The target is a helix-turn-helix protein from Thiovulum sp. ES, or possibly one domain of it.

Its sequence is: MEQKEENLVKKTCRELGITQKELAKMLDVSQDTVTNWTKGEPKQIIKVLLEALIYKKKFHNILKIVEFQILPLKNSKLI

Our starting minibinder, 72 residues long, is: SILDTLLYIAKNGTPIEKLIASELIATILIKSLKRILNKGEEPSEEDKKIISEFKKILDIAKSVFNNYVASQ

The two are predicted to dock like this:
């Protein structure tokens, strides 16, 4: 499936709600390393890493929503 | 192995189990890739396995995620 190119580092930062500086800190790499990922196409391993970060957050968030929906109903019934 | 069990669940579990397994697989993958990046080492055979499987597992989990959101 072809899509218009999007800077994967910028997308990752947007999806995580962080800056590129914060991304560098999270991954224990230099700011220059993250900047280099924005130049040209990053290696496959970098693409996999960034996608894993995005979807880990998405899966975590939906699992928390399921817990919230179940937990309040239990408390309501106890009363 | 733990990874093989998680891969099995991500492919064959209930919708919620698939999401849980997929989040855990992503966590393991992120830790492995951070190690590879910081040490400049070559991926192990297990690293290569999880990288190659991740795309398929992600596609399954996206489908489950989208179906859950649409149903709510």

Every structure and outcome here is a model's prediction, and none has been tested in the laboratory.

For the binder in complex with the target, our first variant, F54E/F65P, is predicted to reduce affinity. Both mutations sit in the binder's third helix. Phe54 rests against target Ala52, whereas the glutamate hydrogen-bonds to target Gln44 and meets Val48. Pro65 still reaches target Ile62 and adds Phe59, but proline lacks the backbone hydrogen a helix needs. A strained helix or the lost aromatic packing could each be responsible.

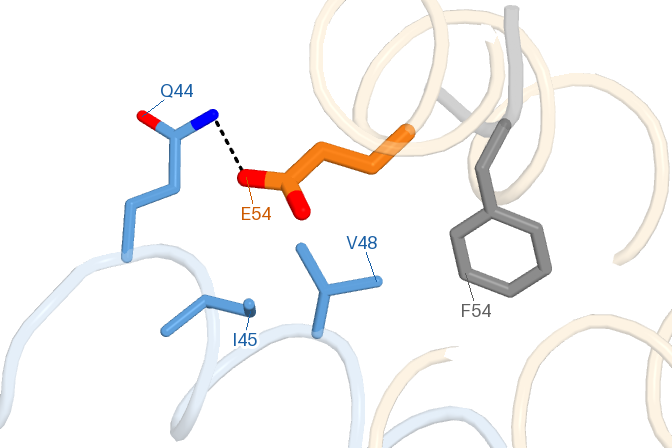
F54E near target Gln44, Ile45 and Val48, with the old binder laid onto the new pose; the old side chain is gray, the new one orange and the target's residues blue. Dashes in these pictures mark polar contacts in a single prediction; only those that persist from model to model count as bonds in the text.

The modelled interaction made by F65S/Y68F keeps about the strength of the parent sequence, meaning our best design so far. In the third helix, Ser65 only grazes target Ile62. Phe68 gives up the tyrosine's hydrogen bond to target Gln69, but keeps target Ile62 and Val66 and adds Ile65. Either this end tolerates change or the mutations offset each other. We keep the starting design.

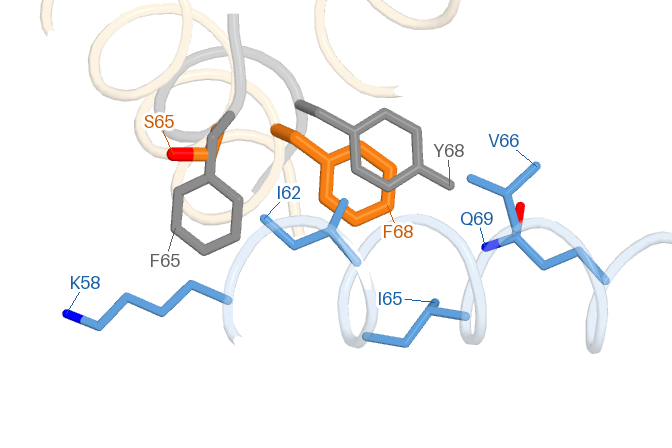
F65S and Y68F with target Lys58, Ile62, Ile65, Val66 and Gln69.

The next change is L33I/L58G, and the predicted effect is a looser hold on the target. In the second helix, Ile33 meets the same target residues as the leucine: Ile45, Val48 and Leu49. In the third, Gly58 loses nearly all the leucine's packing against target Tyr55 and Phe59. Glycine also tends to destabilize helices, which makes it the likelier cause, though we never see it alone.

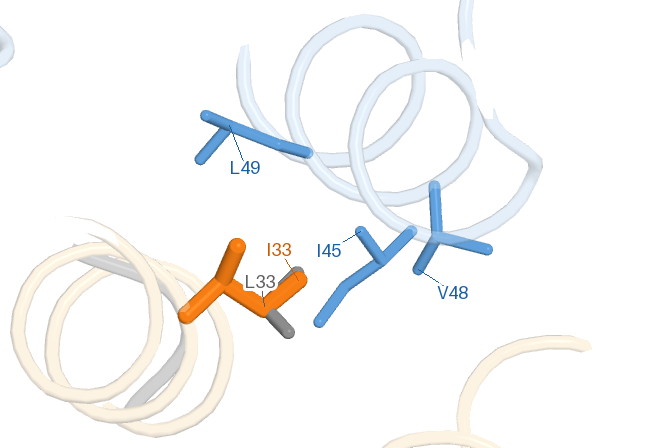
L33I against target Ile45, Val48 and Leu49.

As for L19M/K34D, the binder is expected to end up binding far worse. In the parent sequence's second helix, Leu19 touches target Leu63, while Lys34 hydrogen-bonds to the backbone of target Met26, lies against Leu27 and forms a salt bridge with Asp28. The variant cannot be placed reliably on the target. Putting an aspartate beside the target's own aspartate plausibly turns attraction into repulsion.

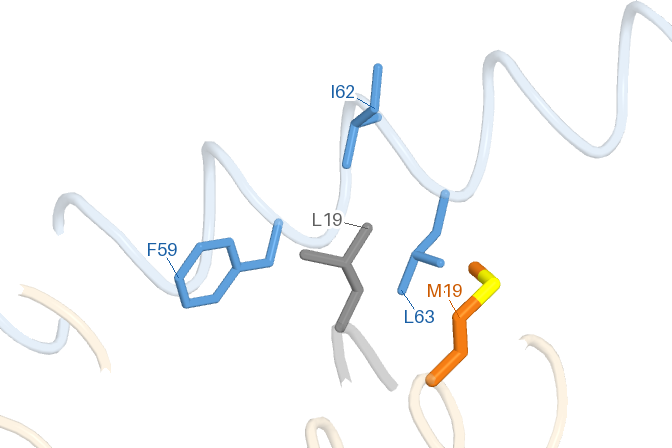
L19M laid onto the earlier design's pose, near target Phe59, Ile62 and Leu63.

In complex with the target, the E23S/K62R variant shows a large drop in computed affinity. Glu23, in the binder's second helix, hydrogen-bonds to target His60 and leans on Leu63; the shorter serine reaches only target Phe59. On the third helix, Arg62 keeps just a trace of the lysine's contact with target Tyr55. Both helices give up contacts, so both mutations may contribute.

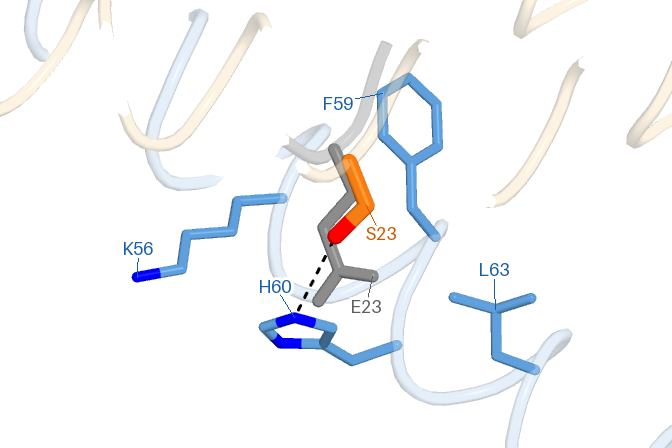
E23S with target Lys56, Phe59, His60 and Leu63.

The interaction made by K62F/F65V is predicted to lose strength against the parent sequence. Binder Phe62 lies against target Tyr55 as the lysine does, but without the charge, and Val65 hardly reaches target Ile62. Since an earlier variant tolerates serine at binder position 65, we might suspect the loss of lysine, although Y68F could be compensating in that earlier case.

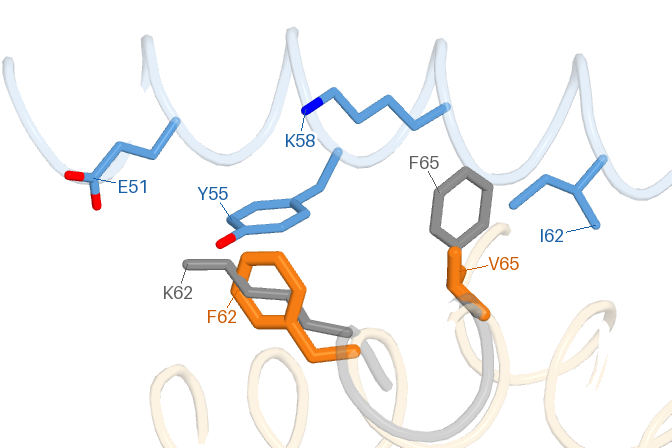
K62F and F65V beside target Glu51, Tyr55, Lys58 and Ile62.

Now the change is L33Y/K34F, and the modelled hold is far looser. Binder Tyr33 still meets target Ile45, Val48 and Leu49. Phe34 keeps target Leu27 but cannot make the lysine's hydrogen bond or salt bridge. Elsewhere, binder Leu29 comes off target Val48 and binder Phe54 off target Ala52, suggesting that the adjacent rings alter how the helices sit.

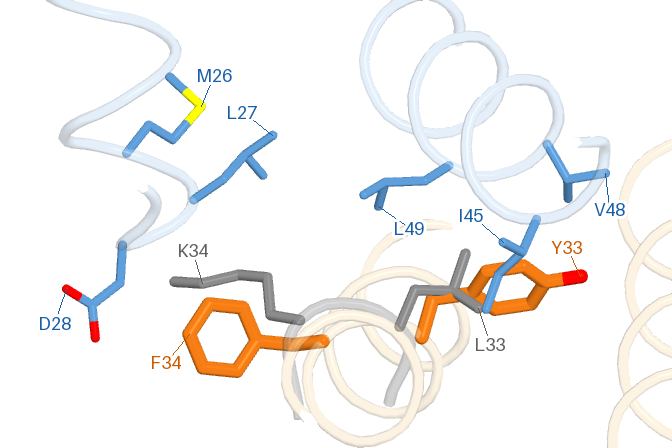
L33Y and K34F with target Met26, Leu27, Asp28, Ile45, Val48 and Leu49.

As for E23I/L29R, the binder ends up with much weaker predicted binding. Along its second helix, Ile23 touches target Phe59, His60 and Leu63 but cannot hydrogen-bond to the histidine. Arg29 loses the leucine's contact with target Val48 and finds no stable partner. The likely trouble is a pair of mismatches: a greasy side chain at a polar contact, and a charge at a greasy one.

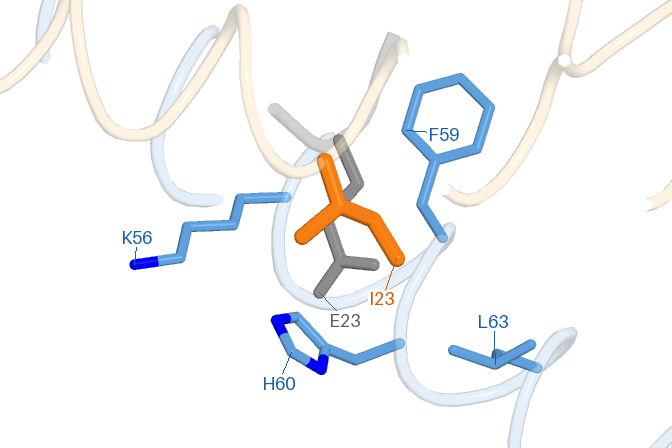
E23I with target Lys56, Phe59, His60 and Leu63.

For the modelled complex, I16F/N38Y is a strongly affinity-reducing change. These mutations lie at opposite ends of the binder's second helix. Phe16 keeps the isoleucine's contact with target Val66 and adds Leu63. Tyr38 loses the asparagine's contact with target Asp28 and only brushes Leu27 and Val29, while binder Leu37 leaves target Trp37. A bulky ring may fit poorly beside this target loop.

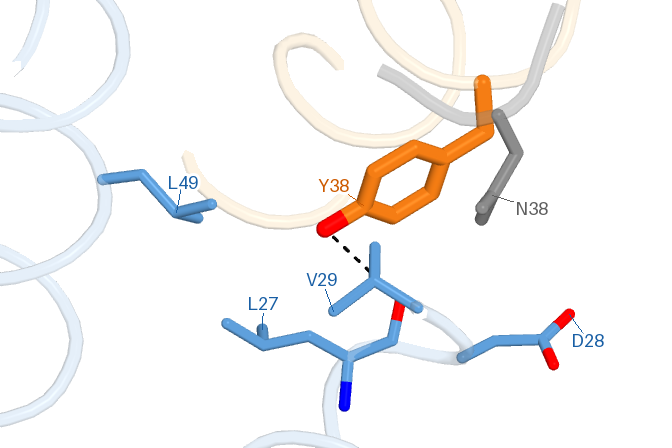
N38Y near target Leu27, Asp28, Val29 and Leu49.

The computed interaction made by L33D/I36F loses a great deal of strength against the parent sequence. Binder Leu33 normally covers target Ile45, Val48 and Leu49, with binder Ile36, a turn along, also on target Ile45. No dependable arrangement emerges for the variant. Burying a carboxylate against hydrocarbon is costly, so the aspartate is the natural suspect.

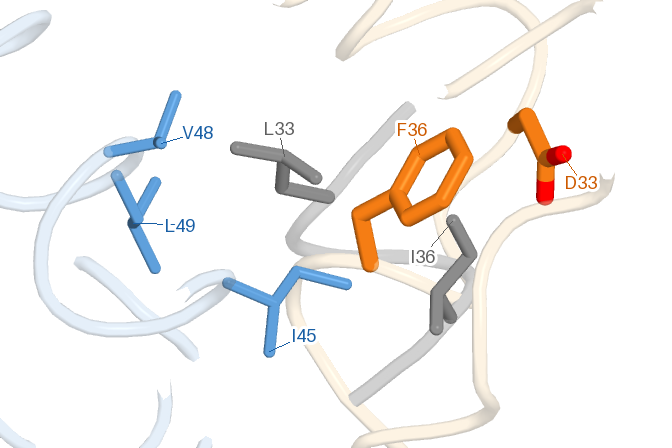
L33D and I36F laid onto the earlier design's pose, by target Ile45, Val48 and Leu49.

Our next change is K34Y/F54Y, and the predicted hold is tighter. Binder Tyr34 lies against target Leu27 and Asp28, without the lysine's hydrogen bond or salt bridge. Tyr54 leaves target Ala52 and has no consistent partner. Meanwhile, binder Glu23, Leu58 and Phe65 gain target Phe59, Ala52 and Tyr55, respectively, and a few other contacts disappear. The mutated residues' own contacts don't explain the gain; perhaps the helices settle more favorably. Both mutations are carried into the new parent sequence.

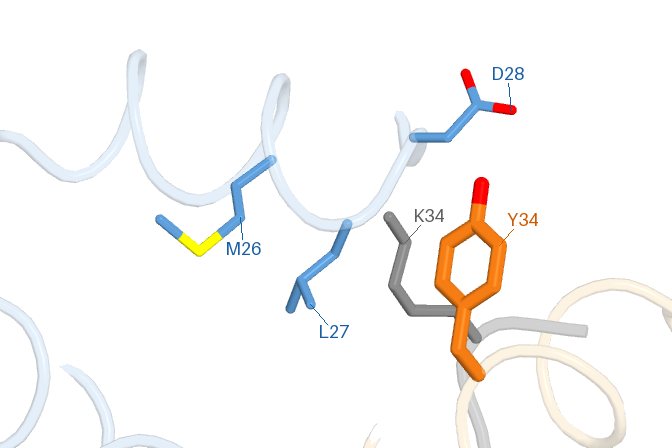
K34Y beside target Met26, Leu27 and Asp28.

As for K62R/Y68F, we expect the binder to end up binding far worse than this new parent. Binder Lys62 now has a salt bridge to target Glu51 as well as its contact with Tyr55, and arginine preserves both. Phe68 touches target Ile62 just as the tyrosine does. The contacts leave this result unexplained, though K62R also appears in an earlier variant with a large predicted loss.

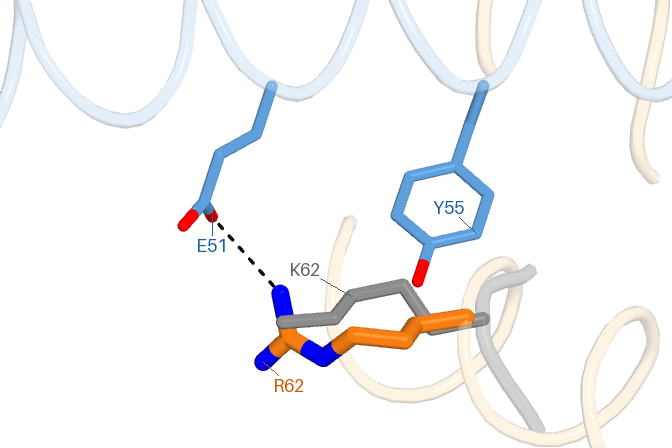
K62R with target Glu51 and Tyr55.

For the binder on its target, I20V/L58K is predicted to reduce affinity sharply. In the parent sequence, Ile20 touches target Leu63, and Leu58 sits among target Val48, Glu51 and Ala52. We have no trustworthy structure for the variant. Despite the nearby glutamate, lysine may be too buried here, and the smaller valine may cost some packing too.

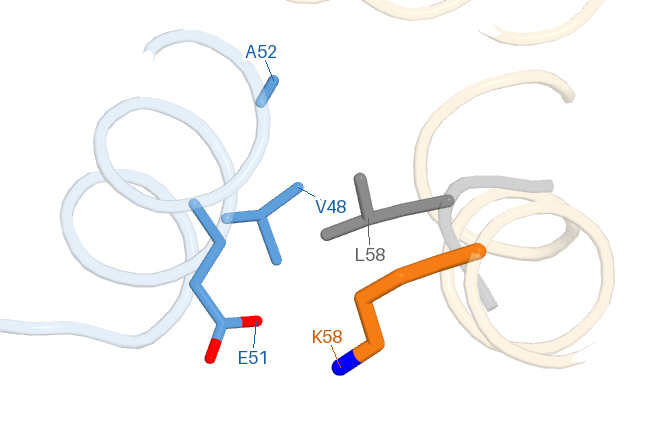
L58K laid onto the earlier design's pose, near target Val48, Glu51 and Ala52.

The modelled interaction made by L37Y/E42R is far weaker than that of the parent sequence. Binder Tyr37 keeps the leucine's contact with target Ile46 and adds Val29. In the binder's loop, Glu42 forms a salt bridge with target Lys43, which the positively charged arginine cannot do. The bridge from binder Lys62 to target Glu51 also goes. Lost charge pairing is a reasonable explanation, though the tyrosine's bulk may matter as well.

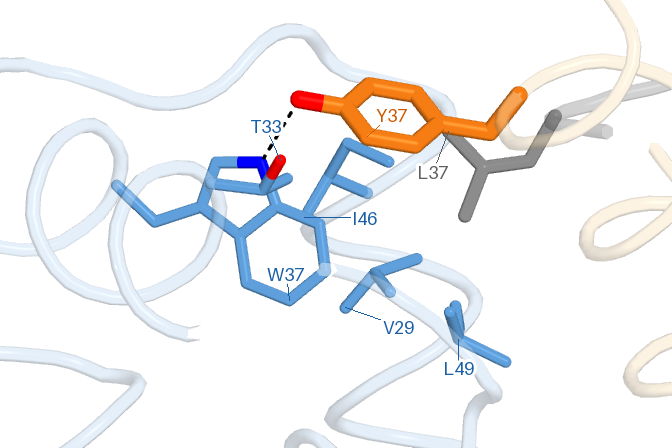
L37Y among target Val29, Thr33, Trp37, Ile46 and Leu49.

With the change L33T/N66L, the computed hold becomes much looser. In the parent sequence, Leu33 rests on target Val48 and Leu49, while Asn66, in the third helix, only skims target Tyr55. The variant's placement is uncertain. Threonine is smaller, more polar and less suited to a helix than leucine, so it probably serves this hydrophobic patch poorly.

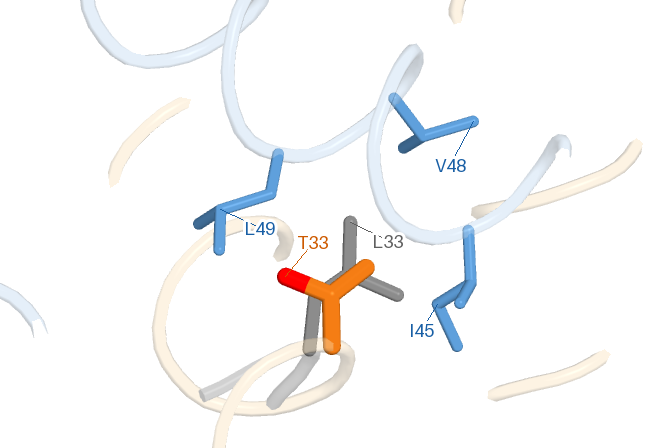
L33T with target Ile45, Val48 and Leu49.

As for T27I/Y34R, the binder is predicted to end up binding far worse. In its second helix, Ile27 touches target Lys56 as the threonine does. Arg34 keeps target Leu27 but loses Asp28, making no salt bridge despite its charge. Binder Leu19 and Glu23 both come away from target Phe59, which may outweigh the contacts gained elsewhere.

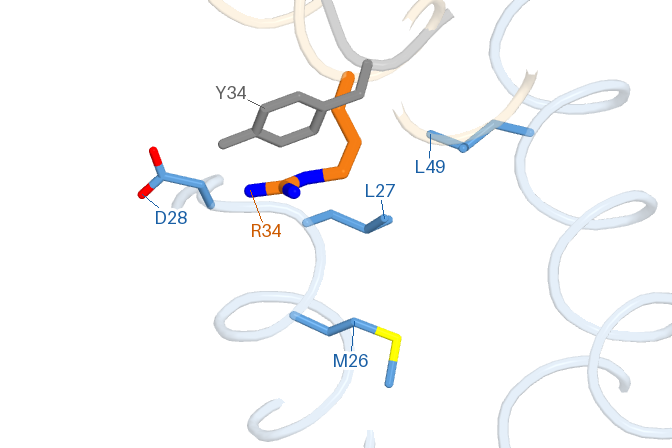
Y34R beside target Met26, Leu27, Asp28 and Leu49.

For the binder in complex with the target, A26V/Y34K is predicted to enhance affinity. In the middle of the second helix, Ala26 touches only target Lys56, whereas valine also reaches target Ala52 and Phe59. The restored Lys34 regains its hydrogen bond to the backbone of target Met26 and its salt bridge with Asp28, and lies along target Leu27 and Leu49. Binder Thr27 also gains a hydrogen bond to target Lys56. Fuller packing and recovered polar contacts could both help, and we keep both mutations.

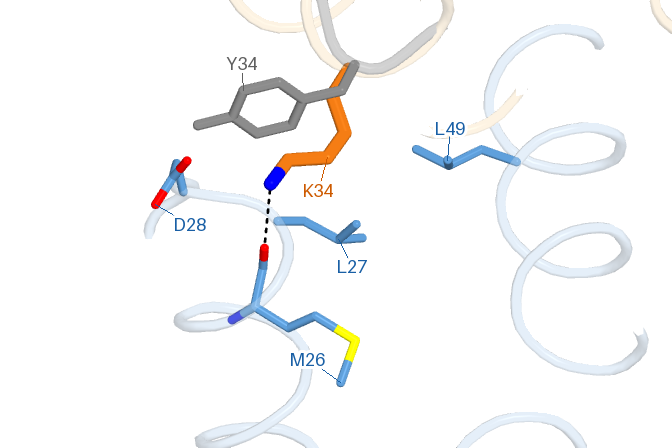
Y34K beside target Met26, Leu27, Asp28 and Leu49.

That gives us the best design overall. It differs from the start only by A26V/F54Y, yet its predicted binding is far better, and its interface is modelled with confidence.

Its sequence is: SILDTLLYIAKNGTPIEKLIASELIVTILIKSLKRILNKGEEPSEEDKKIISEYKKILDIAKSVFNNYVASQ

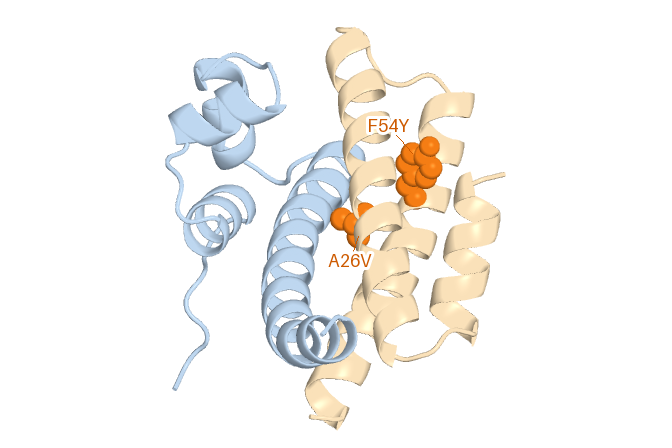
The whole final complex, with the target pale blue, the binder pale orange and the side chains changed by A26V/F54Y as orange spheres.

So what does this target want? The predictions favor a second helix with an aliphatic face: binder Val26, Ile30, Leu33, Ile36 and Leu37 cover the target's helical surface from Ile45 to Phe59, and binder Ile16 and Leu19 extend that cover toward target Val66. Alongside, the third helix supplies hydrophobic packing through Leu58 and Phe65. Binder Tyr54 belongs to the favored combination, although it makes no lasting contact with the target.

Around that core, the predictions favor matched charges: binder Lys34 with target Asp28, binder Glu42 with target Lys43, and binder Lys55 and Lys62 with target Glu51. They also favor keeping binder Glu23 and the hydrogen-bonding Thr27. Charge alone seems insufficient, since variants with arginine at binder position 34 or 62 fare badly, while one with tyrosine at 34 does well.

Because the mutations come in pairs, what to avoid remains an inference. Still, the predictions argue against replacing binder Leu33, putting charges on the hydrophobic face, reversing the charge of a salt-bridge partner, and placing proline or glycine in the third helix.